User: The target is small ribosomal subunit protein uS8 from Cutibacterium acnes: MTMTDPIADMLTRLRNANQAYHDQTSMPHSKIKAGIAGILKSEGYIADYKVNEPKEGEVGKTLTLTLKYGENRERSIAGVRRISKPGLRVYAKSTALPKVLGGLGIAIISTSQGLLTDKQAHEKSVGGEVLAYVW

The starting nanobody is: QWQLVESGGGLVQAGGSLRLSCTASGRTSSNYYDGWYRQTAGNEREWVAFILSDGNLKYADSVKGRFTISRDNAKNTVYLQMNSLKPEDTAVYYCARVRLTPDEAGFDLYWGQGTPVTVSS

Predicted complex (target, then binder):
Amino acid sequence: MTMTDPIADMLTRLRNANQAYHDQTSMPHSKIKAGIAGILKSEGYIADYKVNEPKEGEVGKTLTLTLKYGENRERSIAGVRRISKPGLRVYAKSTALPKVLGGLGIAIISTSQGLLTDKQAHEKSVGGEVLAYVW
Amino acid sequence: QWQLVESGGGLVQAGGSLRLSCTASGRTSSNYYDGWYRQTAGNEREWVAFILSDGNLKYADSVKGRFTISRDNAKNTVYLQMNSLKPEDTAVYYCARVRLTPDEAGFDLYWGQGTPVTVSS
């Protein structure tokens, strides 16, 4: 039985494209994926993202991420890990938010105030569901 | 478990250089990151530079172009070459090693005791 996890699929597509030095990767759009893309862009892990309207014959919108590499083809993303999963949700209190590699990486947290990094959630004194680590 | 020992800290004039060393003892796995953090009074410890398991290097924006991290696997030692030092670089510098495990949700982060660096104006 294959478990469906759209966030895990997004992170896998991103990881694979990053390892292959692709310029872009695309996936079906959703609000949560676009929110994650927004954090990835603001934290410097991707260069940009775009939501494309469906073309003729397509049902839904497409989310396209533009990957980011340094001058020496350095990867901006070293790794990603899906944390909370449909079969096993993971939450953190505002007083015990995860710290990824001592701050080198980020945790993406779904809170009552929207998607935040671990640092932003700490500053706002909110907890939530720990969606993923990126570093 | 690893024991990490830092050395090379001290007092240096602005514009000067220091080289920090961190020697690990104990059993080493094949999948780890080595890095340096620093901490100023009243602030949280912040990352400075890292060597990832694939050899890729990361630097904090505040030190890019001035600091260079390297590793000698035969000596189980990681180095931080700090050039063009500024008073703002004054901190206690901590060596860190991170073990990545596929079965855990977090990271195992190991610290040294810290080595103070003071950059005088």

Where do they meet?

Model: The nanobody covers a hydrophobic patch around target L101, L104 and W135, bordered by positively charged R81 and K99. All structures and binding effects here are computed, not measured. Numbering is sequential along each chain, without an antibody scheme. Substitutions are always in the nanobody, and each design is compared with its parent, the best so far.

User: What do Y33R and F107L do?

Model: Y33 in CDR1 and F107 in CDR3 both rest against target L101 and W135. Y33 also hydrogen-bonds to W135, while F107 reaches target V100 and Y133. Computed binding goes down sharply, with no reliable pose. Losing both rings probably leaves the patch poorly covered.

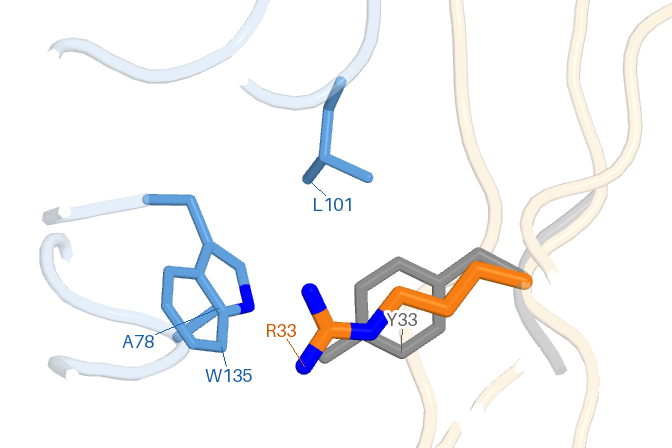
Y33R is overlaid on the parent's pose, with the old side chain gray, the new one orange, and target A78, L101 and W135 blue. These views use one predicted model apiece and draw its polar contacts as dashes; the text goes by what most predictions agree on, which may be fewer bonds.

User: And Y33K with F50P?

Model: Besides Y33, this replaces CDR2's F50, which leans on target L104. The design ranks lower and cannot be placed confidently. Lysine may suit the nonpolar surface poorly, and proline may distort the backbone.

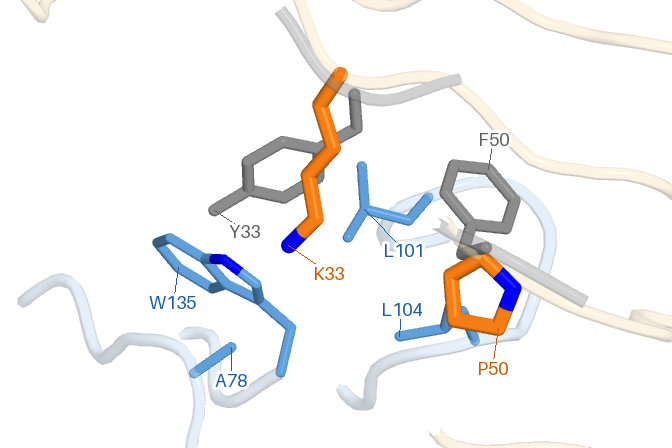
Y33K and F50P are overlaid on the parent's pose near target L101, L104 and W135.

User: What about Y33F and E104P?

Model: Y33 hydrogen-bonds to target W135, and the backbone of CDR3's E104 to target R81. The pair is predicted to be neutral, so the parent stays. F33 only grazes W135 and P104 makes no lasting contact, suggesting that neither hydrogen bond is essential.

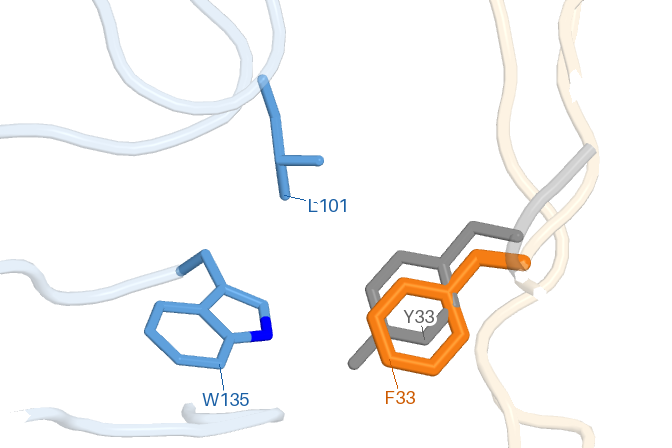
Y33F appears beside target L101 and W135.

User: F50W and K58W?

Model: Both CDR2 residues touch target L104, and K58 hydrogen-bonds to the backbone of target S76. By the model, this design is much less likely to bind. Its pose is uncertain, but two tryptophans may be too bulky here.

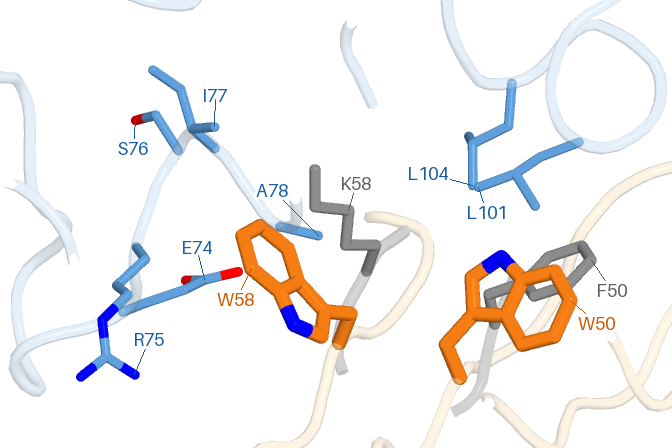
F50W and K58W are shown with target S76, A78 and L104.

User: How about F50L and K58I?

Model: The same neighbors of target L104 become aliphatic. Computed binding goes down, and no dependable pose emerges. Hydrophobicity alone seems insufficient to replace the ring and lysine's hydrogen bond.

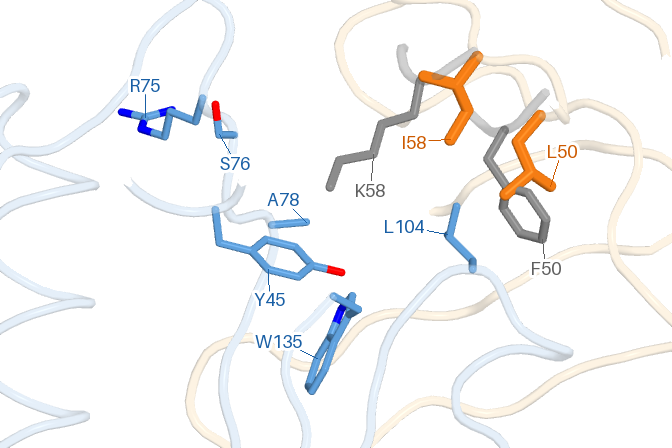
F50L and K58I appear with target S76 and L104.

User: K58L with F107I?

Model: K58 meets target S76 and L104, while F107 lies on the hydrophobic patch. The pair is predicted to be deleterious. The placement is unclear, though leucine cannot supply lysine's hydrogen bond and isoleucine may cover less surface than a ring.

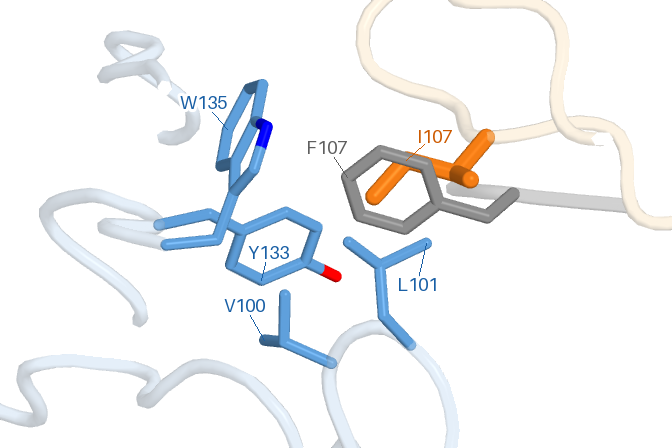
F107I is drawn among target V100, L101, Y133 and W135.

User: What happens with F50N and L109I?

Model: F50 contacts target L104, and CDR3's L109 just brushes target G102. This design ranks far lower, without a settled pose. Polar asparagine is plausibly a poor partner for L104, although L109I may contribute.

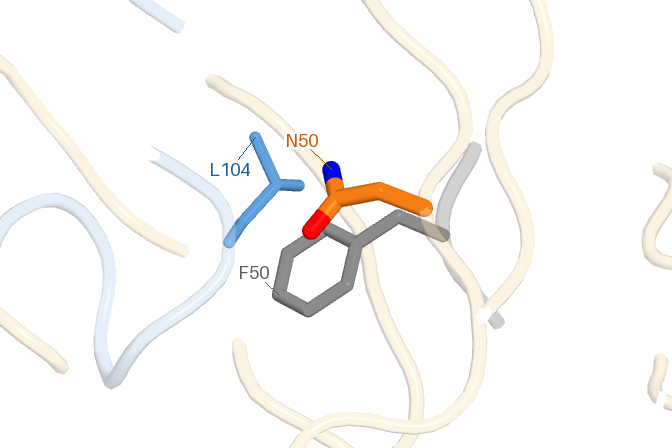
F50N is shown beside target L104.

User: Y33H and F107Y?

Model: Both residues facing target L101 and W135 stay aromatic. The model finds the design less likely to bind and gives no trustworthy pose. The patch may prefer less polar rings.

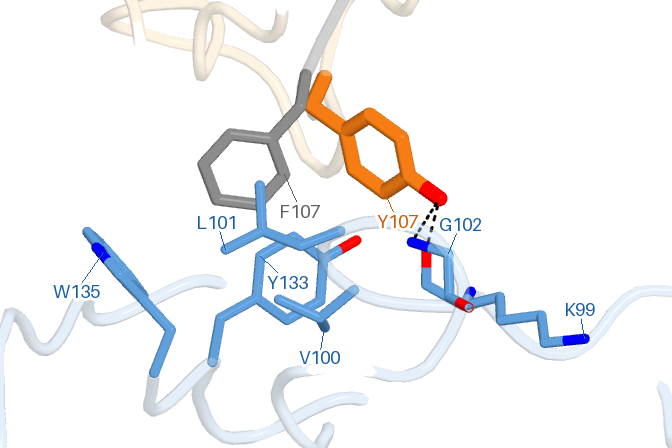
F107Y appears with target V100, L101, Y133 and W135.

User: K58I with A105M?

Model: K58 bonds to target S76, and CDR3's A105 sits against target I83. Computed binding drops, leaving the pose unresolved. Each replacement of K58 so far removes its charge and side-chain hydrogen bond, which may matter, but none comes alone.

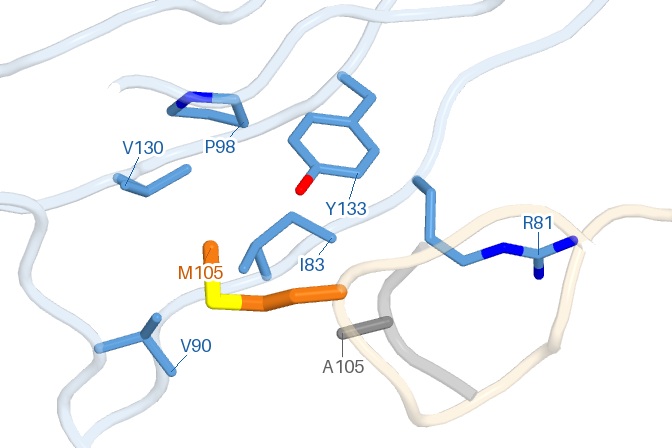
A105M is drawn near target R81, I83 and Y133.

User: And F50T with E104D?

Model: F50 covers target L104, while the backbone of nanobody E104 bonds to target R81. The design ranks lower, so the starting nanobody remains the parent. With no firm pose, the lost ring is only a suspected cause.

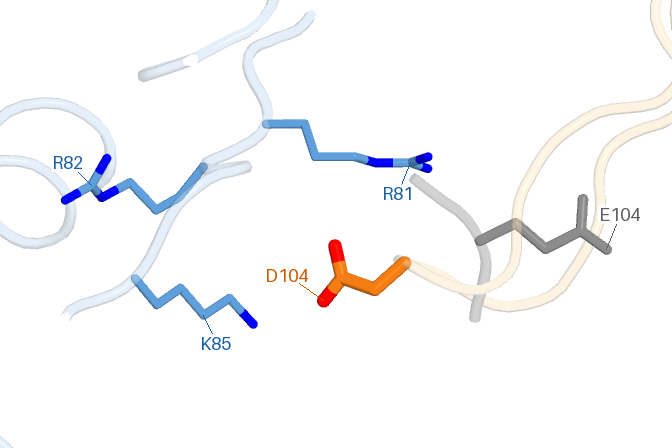
E104D is overlaid on the parent's pose near target R81, R82 and K85.

User: What do L100E and A105R do?

Model: In CDR3, L100 has no stable target contact and A105 touches target I83. Computed binding goes up, and this becomes the parent. E100 forms a salt bridge with target R81 and rests on W135. R105 hydrogen-bonds to target I83's backbone and lies against L88, though near the like charge of K85. Together, these gains apparently outweigh the loss of backbone hydrogen bonds from nanobody T101 and G106 to R81.

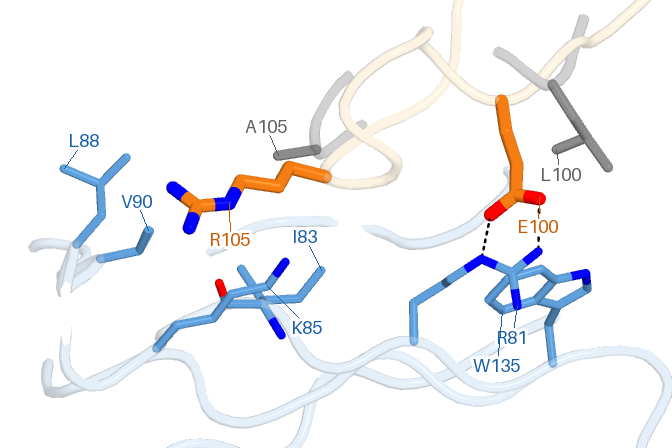
L100E and A105R appear with target R81, I83, K85, L88 and W135.

User: How about Y33F with L109F?

Model: Y33 still touches target L101 and hydrogen-bonds to W135, while L109 has no steady partner. This design ranks far higher, and both substitutions carry forward. F33 contacts L101 and W135 without the hydrogen bond, F109 reaches L101, and nanobody L52 gains contact with target L104. Fuller hydrophobic coverage is the likely reason. The earlier neutral pair containing Y33F points toward F109, without isolating it.

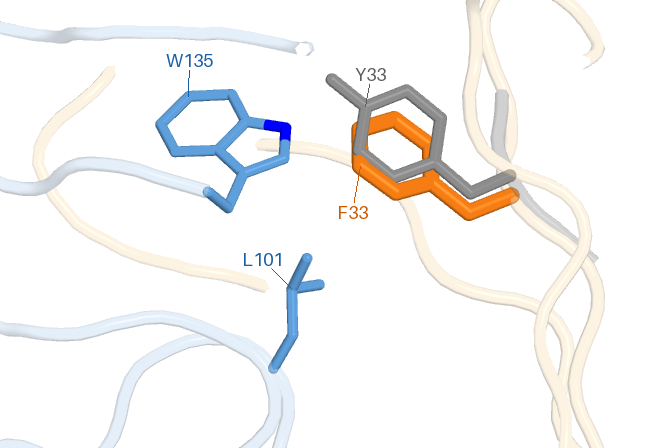
Y33F is shown with target L101 and W135.

User: N56R and E104D?

Model: In this parent, CDR2's N56 touches target E74, and E104 forms a salt bridge with target R81. The pair is predicted to be deleterious. R56 adds hydrogen bonds to the backbone of target R75 and I77, but D104 loses the bridge while still touching R81. Aspartate may be too short, at a cost the new bonds do not repay.

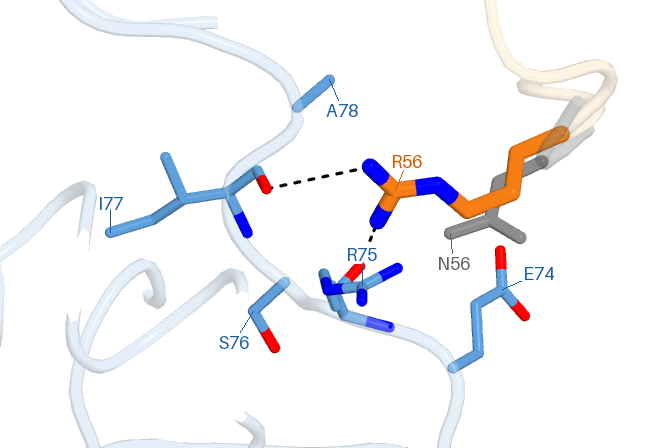
N56R appears beside target E74, R75, I77 and A78.

User: What about K58P and F107H?

Model: K58 now only skims target R75, S76 and L104, while F107 covers target V100, L101 and W135. Computed binding falls steeply. P58 touches L104, and H107 keeps L101 and W135 while hydrogen-bonding to the target backbone at K99 and L101. However, nanobody E104 trades its R81 salt bridge for a backbone hydrogen bond to target Y133, and L52 leaves target L104. The new polar contacts probably cannot offset these losses.

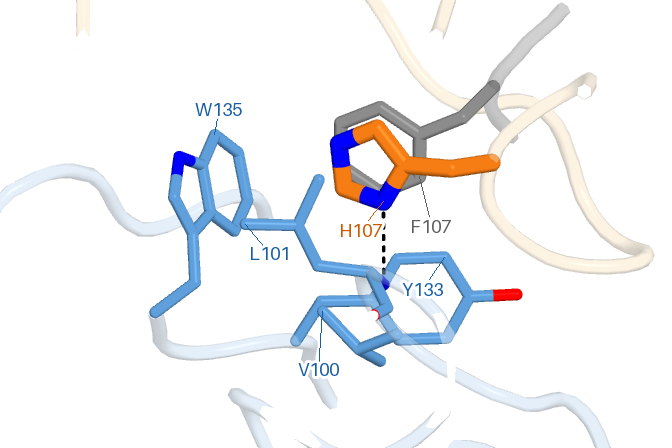
F107H is drawn among target V100, L101, Y133 and W135.

User: N56W with F107L?

Model: N56 borders target E74, and F107 sits on the hydrophobic patch. Binding is far less likely, by the model, and no pose is convincing. Leucine may underfill the ring's space, or tryptophan may crowd the edge.

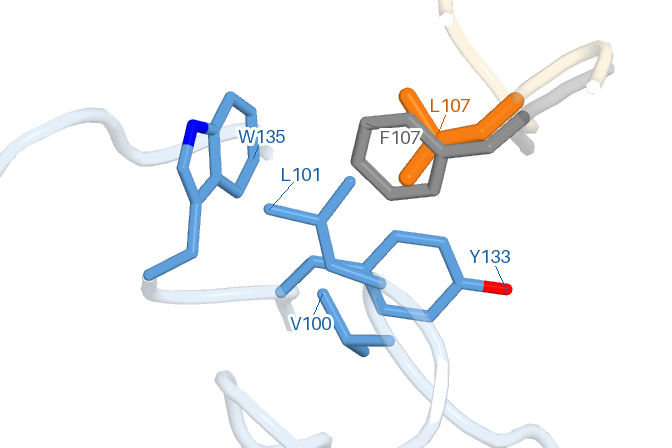
F107L appears with target V100, L101, Y133 and W135.

User: And L52F with K58R?

Model: CDR2's L52 touches target A78 and L104, while K58 makes only glancing contacts. The pair is predicted to be beneficial and is kept. F52 retains those partners and adds target W135. R58 lies against L104 and hydrogen-bonds to the backbone of target S76 and W135. Nanobody D54 gains a salt bridge with target R75, while N56 leaves target E74. The larger ring and arginine's additional donors probably help span this part of the site.

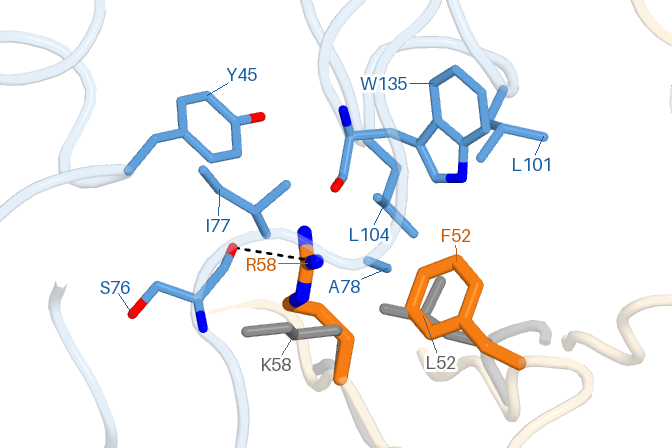
L52F and K58R are shown with target S76, A78, L104 and W135.

User: Which design is best overall?

Model: The one carrying Y33F, L52F, K58R, L100E, A105R and L109F ranks far above the start and has a confidently predicted interface: QWQLVESGGGLVQAGGSLRLSCTASGRTSSNYFDGWYRQTAGNEREWVAFIFSDGNLRYADSVKGRFTISRDNAKNTVYLQMNSLKPEDTAVYYCARVRETPDERGFDFYWGQGTPVTVSS

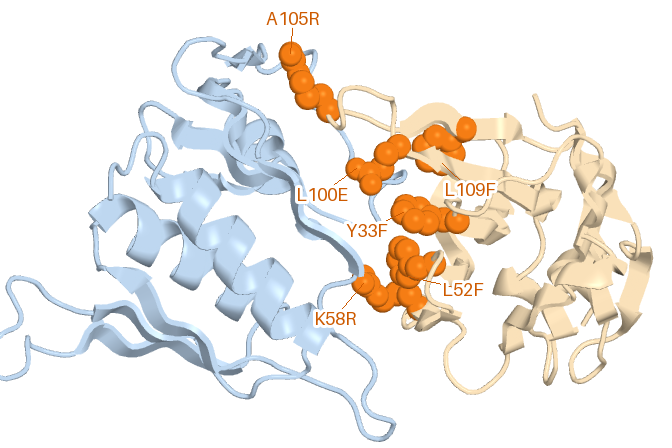
The whole complex shows the target in pale blue and the nanobody in pale orange, with substituted side chains as orange spheres.

User: What does this target want from a binder?

Model: The predictions favor aromatic coverage of its hydrophobic patch. Nanobody W47, F50 and F52 gather around target L104, while F50, F107 and F109 cover target L101. F52 and F107 also meet target W135. Position 33 accepts phenylalanine, though it is not among the final design's main contacts.

Around that center, they favor complementary charges with enough reach: nanobody E100 and E104 for target R81, E44 for target K99, and D54 for target R75. Nanobody Y37, N56 and R58 hydrogen-bond to the target backbone, and R105 rests on target I83.

They disfavor designs that replace phenylalanine at 50 or 107, put a positive charge or histidine at 33, make 58 nonpolar, enlarge 56, or shorten E104 to aspartate. Because the substitutions come in pairs, these preferences for individual positions remain inferences.